Scientist: The target is the protein-export protein SecB: MAENENTQNTDAQAAQQEGQQQGPSFALQRIYLKDSSFESPKTPDVFRGQWAPRISFNLNTSNSKVSEGVYEVVLRLTIEAKQEDNVAFLCEVQQAGIFTCDGFNEADLERVLATVCPNILFPYARETVDALVTRGSFPAVMLAPVNFDAVYAQSKQQQQNGENGAAAQTQGAAN

The starting design is a 63-residue minibinder: QSEEDLSLRERAKKRLEKEIEEAKRKGDKGSILLNRFIEFVPDKNGNMKLVKEERIMYTVKKQ

The two are predicted to dock like this:
Amino acid sequence: MAENENTQNTDAQAAQQEGQQQGPSFALQRIYLKDSSFESPKTPDVFRGQWAPRISFNLNTSNSKVSEGVYEVVLRLTIEAKQEDNVAFLCEVQQAGIFTCDGFNEADLERVLATVCPNILFPYARETVDALVTRGSFPAVMLAPVNFDAVYAQSKQQQQNGENGAAAQTQGAAN
Amino acid sequence: QSEEDLSLRERAKKRLEKEIEEAKRKGDKGSILLNRFIEFVPDKNGNMKLVKEERIMYTVKKQ
């Protein structure tokens, strides 16, 4: 009895079964908080006066191969609130996930790891930041949704026009 | 020399540079580092206004 009933049902695919089967697969295996921190070095005096901070936000994503077709993606969010040049709080969250990304070519794998995976992680990281900040008795910082597809597309354009790294693009007061 | 003496932008840049050098040394093809720095200040109505944005992406390529 043949174990290949799929071959009988899709005769046009019999010549193509070896090497690519059913296209790429993607699955979320695990989501976890890899690390977090919150500090507010100027309490309690920081609570006096009006809350009008300069908010600096750093977002970093990275990935590493766990095994063939399996990747850890880490999204790191760092939020710093300064009031009149004094740090009111510093909060950092490292939200991680383990993803199966099997059967993608290199270009699609790069895109998925840089867009789909961070998009899945971002709401979890954002919630953790909000929880830590409000537990510090500070108003929630309303982080706008991050369009990872747009960030990736722009970064890809920059990569194709030049080398990575030192060419950080700064958008001045015009934006 | 402590991180408290550096702005978030300076700390993020320093960390990114180290991560890029480690990624180059490691040589894992296809590894991706994406970094974004953003700054907001409140306007007259208290709405947060974007005043700075920087983006860097690094992908480990086989030499």

How does it sit?

Colleague: Its first strand pairs, backbone to backbone, with SecB's Ile55, Phe57, Leu59 and Thr61. Its helix lies across SecB's sheet, and its second strand reaches the target helix around Tyr152. Every structure and binding effect here is computed, not measured.

Scientist: Does p.Ile56Lys, in the binder's second strand, improve, impair or maintain binding?

Colleague: It likely improves it. Isoleucine touches SecB's Ala168, whereas lysine has no steady partner. A charged side chain may suit an exposed spot, but the contacts don't explain the gain. This variant becomes the running best.

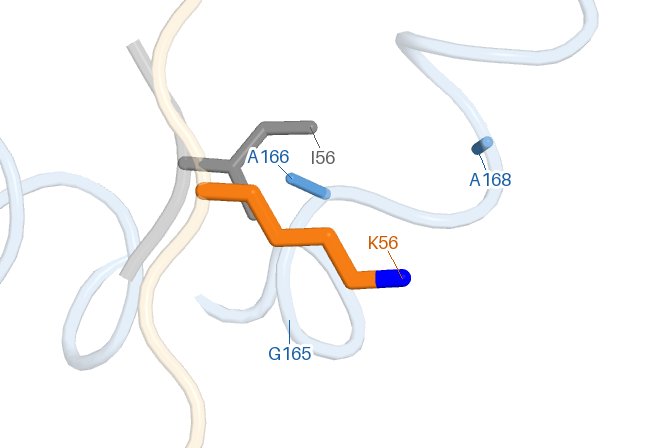
The p.Ile56Lys site near SecB's Gly165, Ala166 and Ala168, with the old side chain gray, the new one orange and target residues blue. Dashes in these pictures mark polar contacts in a single prediction; the text counts only contacts that most of the models share.

Scientist: Any binding penalty from p.Asp28Val with p.Ile32Ala?

Colleague: Yes, a large predicted penalty, so neither is kept. Binder loop position 28 meets SecB's Lys65 either way. In the first strand, alanine preserves the backbone pairing with SecB's Asn63 but loses isoleucine's reach to target helix residues Glu110 and Ala114. That lost packing is a plausible cause, though this step can't separate the mutations.

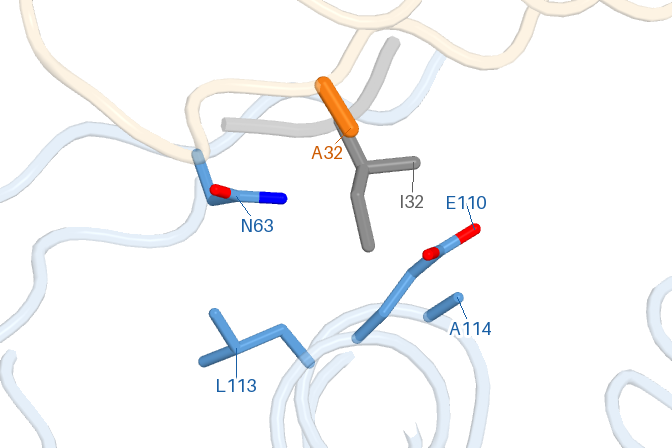
The p.Ile32Ala site with SecB's Asn63, Glu110, Leu113 and Ala114.

Scientist: Does the p.Ser31Lys variant outperform the running best?

Colleague: No, they are predicted to perform alike. Serine, in the first strand, only grazes SecB's Asn63 and Ser64. Lysine hydrogen-bonds to both, reaching Asn63 at its backbone. Such bonds may do little more than replace bonds to water. Serine stays.

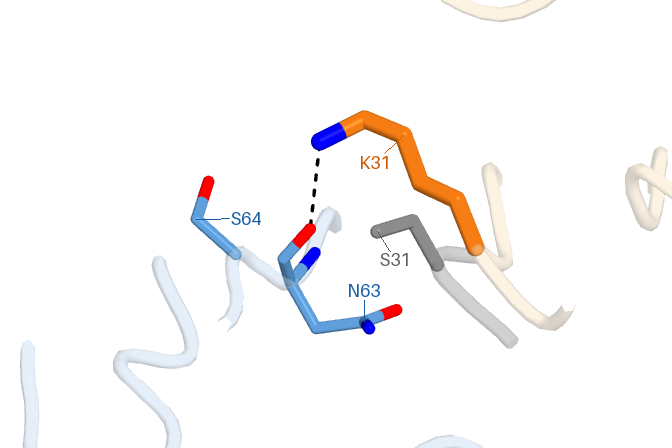
The p.Ser31Lys site beside SecB's Asn63 and Ser64.

Scientist: Would p.Arg9Ile make the binder better?

Colleague: Probably not; it looks far worse and is dropped. This helix arginine rests against SecB's Ala174, while isoleucine finds no lasting contact. The pose shifts, and the losses include binder Glu19's bond to SecB's Asn60 and binder Phe37's contact with SecB's Ser56. Arginine may therefore help seat the whole binder.

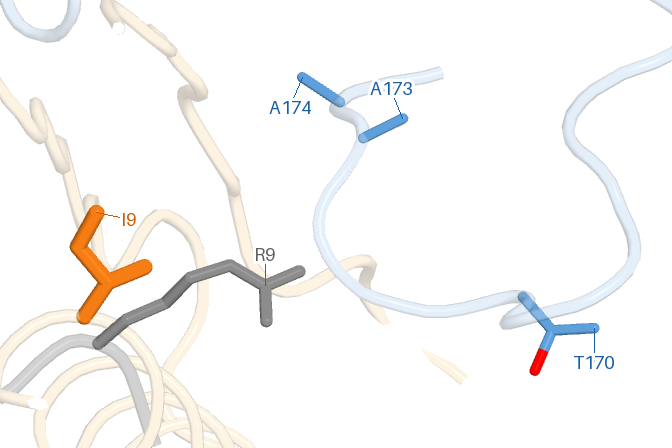
The p.Arg9Ile site near SecB's Thr170, Ala173 and Ala174.

Scientist: Is a variant with p.Lys26Leu, p.Phe40Trp and p.Arg55Phe expected to keep, gain or lose binding?

Colleague: It is likely to lose binding, so the running best stands. Helix position 26 gives up a faint contact with SecB's Ser64. In the first strand, tryptophan extends beyond SecB's Ile55 to its Phe57 and Leu143. In the second, phenylalanine trades arginine's hydrogen bond to SecB's Gln154 for contact with its Val151, Ser155 and Ala168. The added nonpolar contact brings no net benefit, though no single mutation can be blamed.

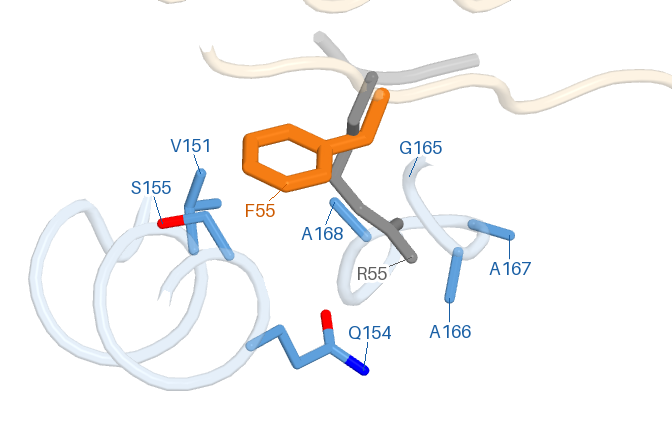
The p.Arg55Phe site with SecB's Val151, Gln154, Ser155 and Ala168.

Scientist: Estimate whether p.Leu8Ile with p.Val41Asn improves, impairs or maintains binding.

Colleague: The pair likely impairs it and isn't kept. Helix position 8 still meets SecB's Ser56, Thr78 and Glu80, and strand position 41 its Arg54. However, binder Arg11 loses its salt bridge to SecB's Glu80, and binder Glu19 and Glu39 lose hydrogen bonds. The altered side-chain shapes may disturb the surrounding fit.

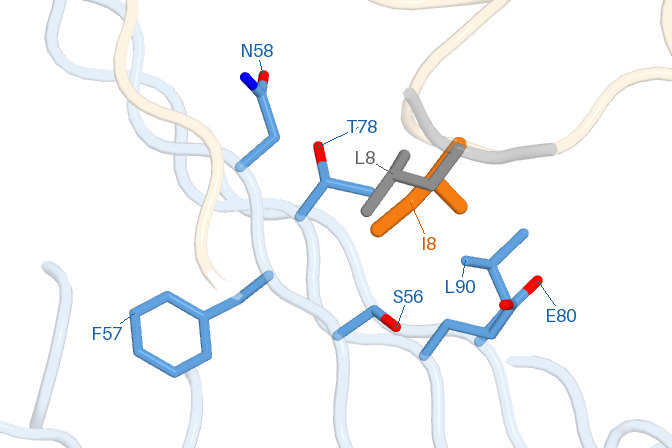
The p.Leu8Ile site with SecB's Ser56, Thr78 and Glu80.

Scientist: Do p.Glu19Tyr and p.Asp28Asn together carry a binding penalty?

Colleague: Yes, a penalty is predicted, and both are dropped. On the helix, glutamate bonds to SecB's Asn60 and forms a salt bridge with its Arg76. Tyrosine lies against that arginine and hydrogen-bonds to it. In the loop, asparagine only brushes SecB's Lys65, which aspartate touches more fully. Tyrosine's bulk or the looser loop contact could be responsible.

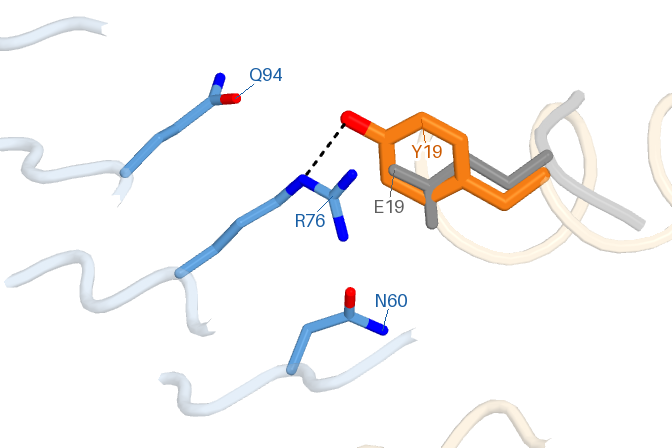
The p.Glu19Tyr site with SecB's Asn60, Arg76 and Gln94.

Scientist: Does p.Leu34Phe with p.Met48Ile outperform the running best?

Colleague: No, it is predicted to underperform and is set aside. Phenylalanine keeps the first strand's pairing with SecB's Thr61 and contact with its Val151, adding its Leu59. In the second strand, isoleucine loses methionine's contact with SecB's Ile55. Either an awkwardly large ring or that lost reach might account for it.

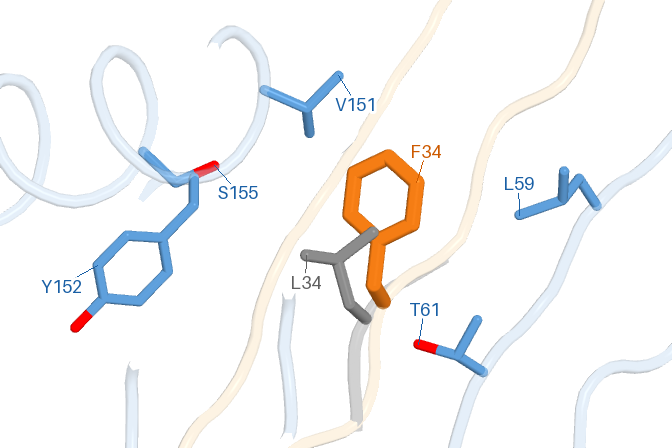
The p.Leu34Phe site with SecB's Leu59, Thr61 and Val151.

Scientist: Would p.Ala12Leu, p.Phe40Tyr and p.Met48Gln together make the binder better?

Colleague: Probably, yes, and all three join the running best. Leucine offers a larger helix side chain to SecB's Asn58. Tyrosine keeps phenylalanine's backbone pairing and packing with SecB's Ile55. Glutamine exchanges methionine's contact there for a hydrogen bond to the backbone of SecB's Pro53, which binder Pro42 now touches too. Fuller packing and the new bond may both help, but the credit belongs to the set.

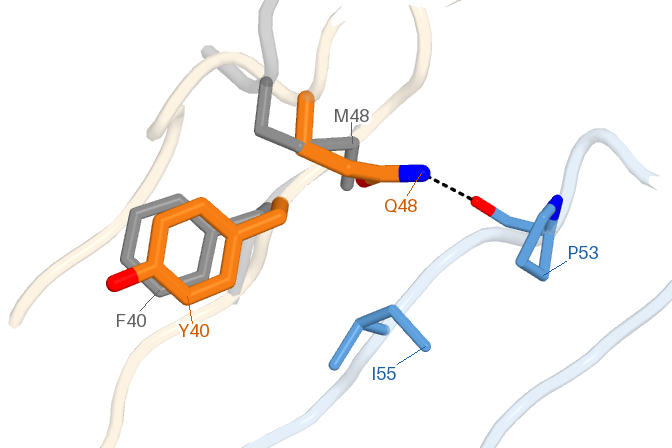
The p.Phe40Tyr and p.Met48Gln sites beside SecB's Pro53 and Ile55.

Scientist: Should p.Phe37Asp with p.Val41Trp keep, gain or lose binding?

Colleague: It is likely to lose a great deal, so neither stays. Both lie in the first strand. Aspartate replaces the ring's contact with SecB's Ser56 with a hydrogen bond to its Asn58. Tryptophan still meets SecB's Arg54, but binder Glu39 loses its packing and salt bridge with that arginine. Removing one ring may uncover the sheet, while adding another may crowd the charge pair.

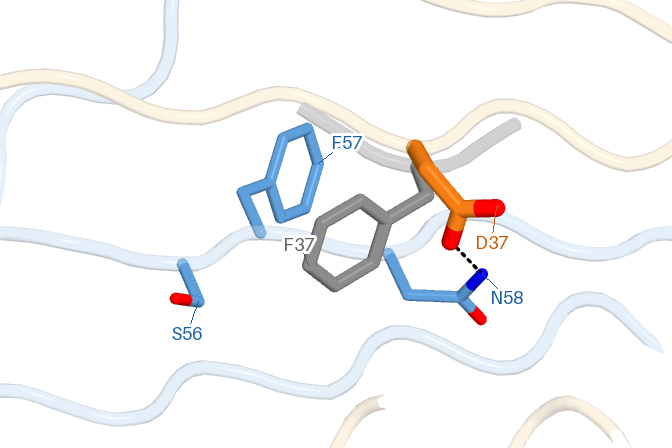
The p.Phe37Asp site with SecB's Ser56, Phe57 and Asn58.

Scientist: Does p.Arg15Lys with p.Leu34Thr improve, impair or maintain binding?

Colleague: It likely impairs it severely, and the running best stands. On the helix, lysine retains arginine's salt bridge to SecB's Glu92 and its closeness to the like-charged target Arg76. Threonine adds hydrogen bonding with SecB's Asn60 and Thr61 but loses leucine's contact with its Val151. The binder's second strand also loses contacts with that target helix. Lost nonpolar packing seems a reasonable explanation, though lysine may contribute.

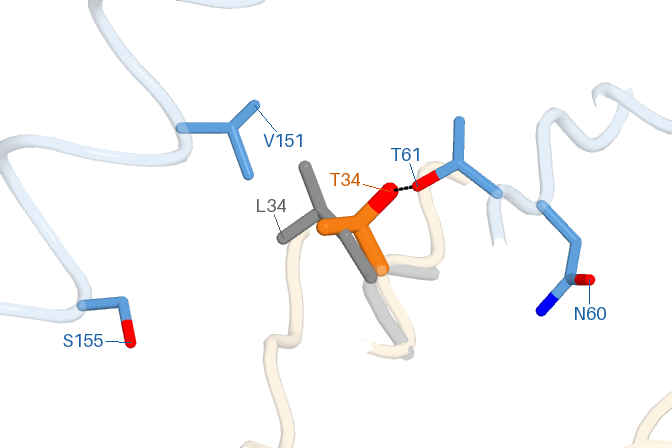
The p.Leu34Thr site with SecB's Asn60, Thr61 and Val151.

Scientist: Any binding penalty from p.Ser31Lys with p.Ile38Gln?

Colleague: None; a large bonus is predicted, and both are carried forward. Lysine again bonds to SecB's Asn63 and Ser64. Glutamine keeps the first strand's backbone pairing with SecB's Phe57 but gives up isoleucine's packing against it. Elsewhere, binder Leu8 reaches SecB's Leu90, and binder Arg55 gains a backbone hydrogen bond with SecB's Gln158. Lysine alone makes little difference in the earlier design, which suggests glutamine or the combination matters. The contacts don't explain so large a gain.

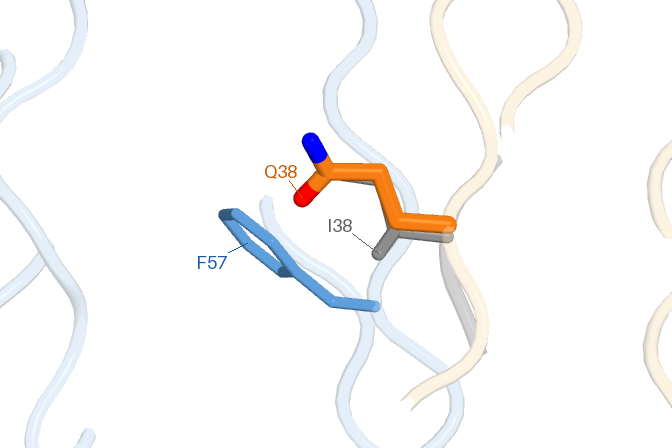
The p.Ile38Gln site beside SecB's Phe57.

Scientist: Does the p.Glu19Gly variant outperform the running best?

Colleague: No, they are expected to perform alike, and glutamate stays. Glycine removes the helix's salt bridge to SecB's Arg76, and binder Leu33 loses touch with SecB's Ser62. The bridge appears dispensable here, so its loss is a weak explanation for the earlier step with tyrosine.

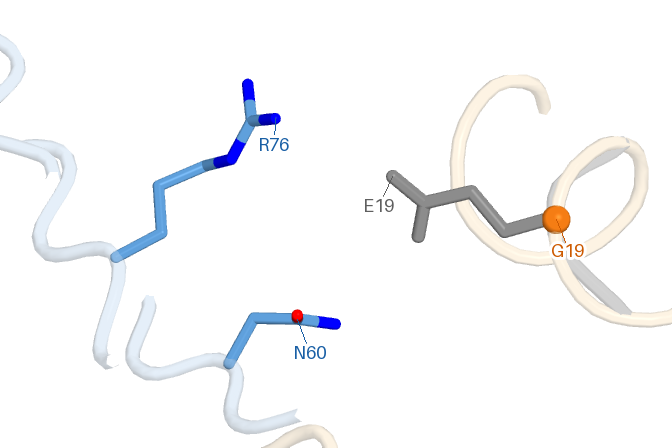
The p.Glu19Gly site with SecB's Asn60 and Arg76.

Scientist: Would p.Gln48Val with p.Arg55Asn make the binder better?

Colleague: Probably not; it looks worse, and both second-strand mutations are dropped. Valine's side chain cannot make glutamine's bond to the backbone of SecB's Pro53. Asparagine hydrogen-bonds to SecB's Gln154, but arginine's packing there and the backbone bond with SecB's Gln158 disappear. This step alone can't say which loss matters.

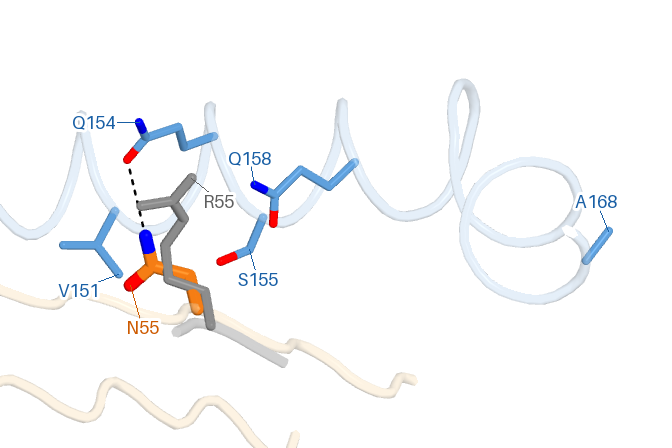
The p.Arg55Asn site with SecB's Gln154, Ser155 and Gln158.

Scientist: Is the p.Ile32Val variant expected to keep, gain or lose binding?

Colleague: It is likely to keep it. Valine preserves both the backbone bond with SecB's Asn63 and the contact with its Glu110. A smaller branched side chain apparently suffices at this strand position, where alanine loses the packing. Isoleucine stays.

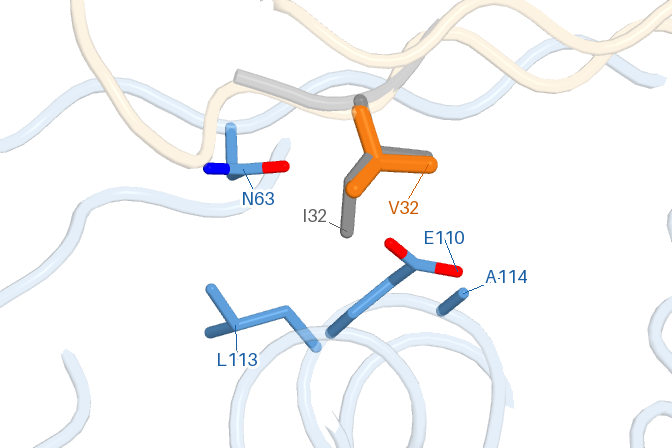
The p.Ile32Val site with SecB's Asn63, Glu110, Leu113 and Ala114.

Scientist: Estimate whether p.Gln48Val alone improves, impairs or maintains binding.

Colleague: It likely maintains it, and glutamine stays. Valine has no stable target contact, so the bond to SecB's Pro53 seems optional. That points to p.Arg55Asn as the costly mutation in the earlier pair, perhaps because asparagine is too short to lie along the target helix.

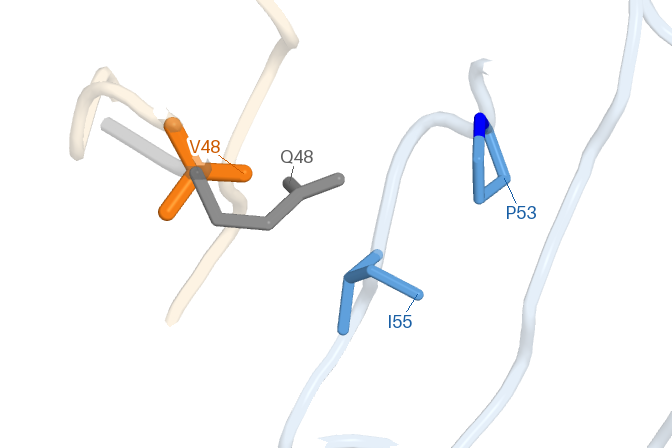
The p.Gln48Val site near SecB's Pro53 and Ile55.

Scientist: Which design ranks best overall?

Colleague: The one carrying p.Ala12Leu, p.Ser31Lys, p.Ile38Gln, p.Phe40Tyr, p.Met48Gln and p.Ile56Lys. It is predicted to bind far better than the start, with a confidently modelled interface.

Its sequence is: QSEEDLSLRERLKKRLEKEIEEAKRKGDKGKILLNRFQEYVPDKNGNQKLVKEERKMYTVKKQ

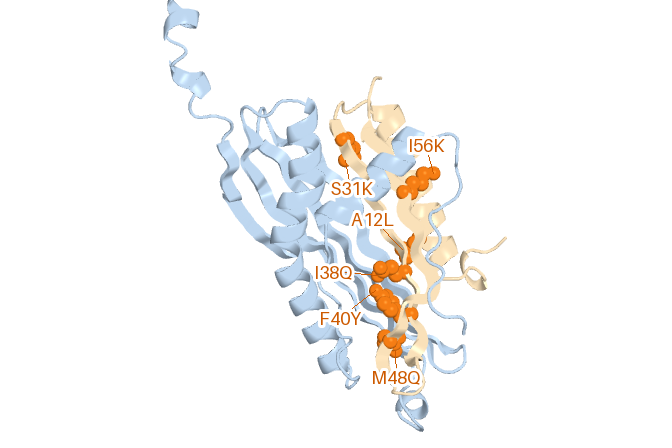
The whole final complex, with SecB pale blue, the binder pale orange and side chains that differ from the start as orange spheres.

Scientist: What does SecB want from a binder?

Colleague: The predictions favor a strand, binder positions 34 to 40, paired with SecB's Ile55 to Thr61. Around it they favor isoleucine or valine at 32 against SecB's Glu110, leucine at 34 against its Val151, and phenylalanine at 37 over its Ser56. Binder Glu39 and a compact Val41 meet SecB's Arg54. Arginine is favored at binder positions 9 and 55, and lysine over isoleucine at 56. Binder Lys31 and Gln38 are favored together, as are Leu12, Tyr40 and Gln48, although positions 19 and 48 can each give up their polar contact.

The predictions disfavor isoleucine at binder position 9. With less certain blame, since these mutations come in combinations, they also disfavor alanine at 32, threonine or phenylalanine at 34, aspartate at 37, tryptophan at 40 or 41, and replacing Arg55. Overall, they favor preserving the backbone pairing and the snug packing beside it over simply adding bulk or hydrogen bonds.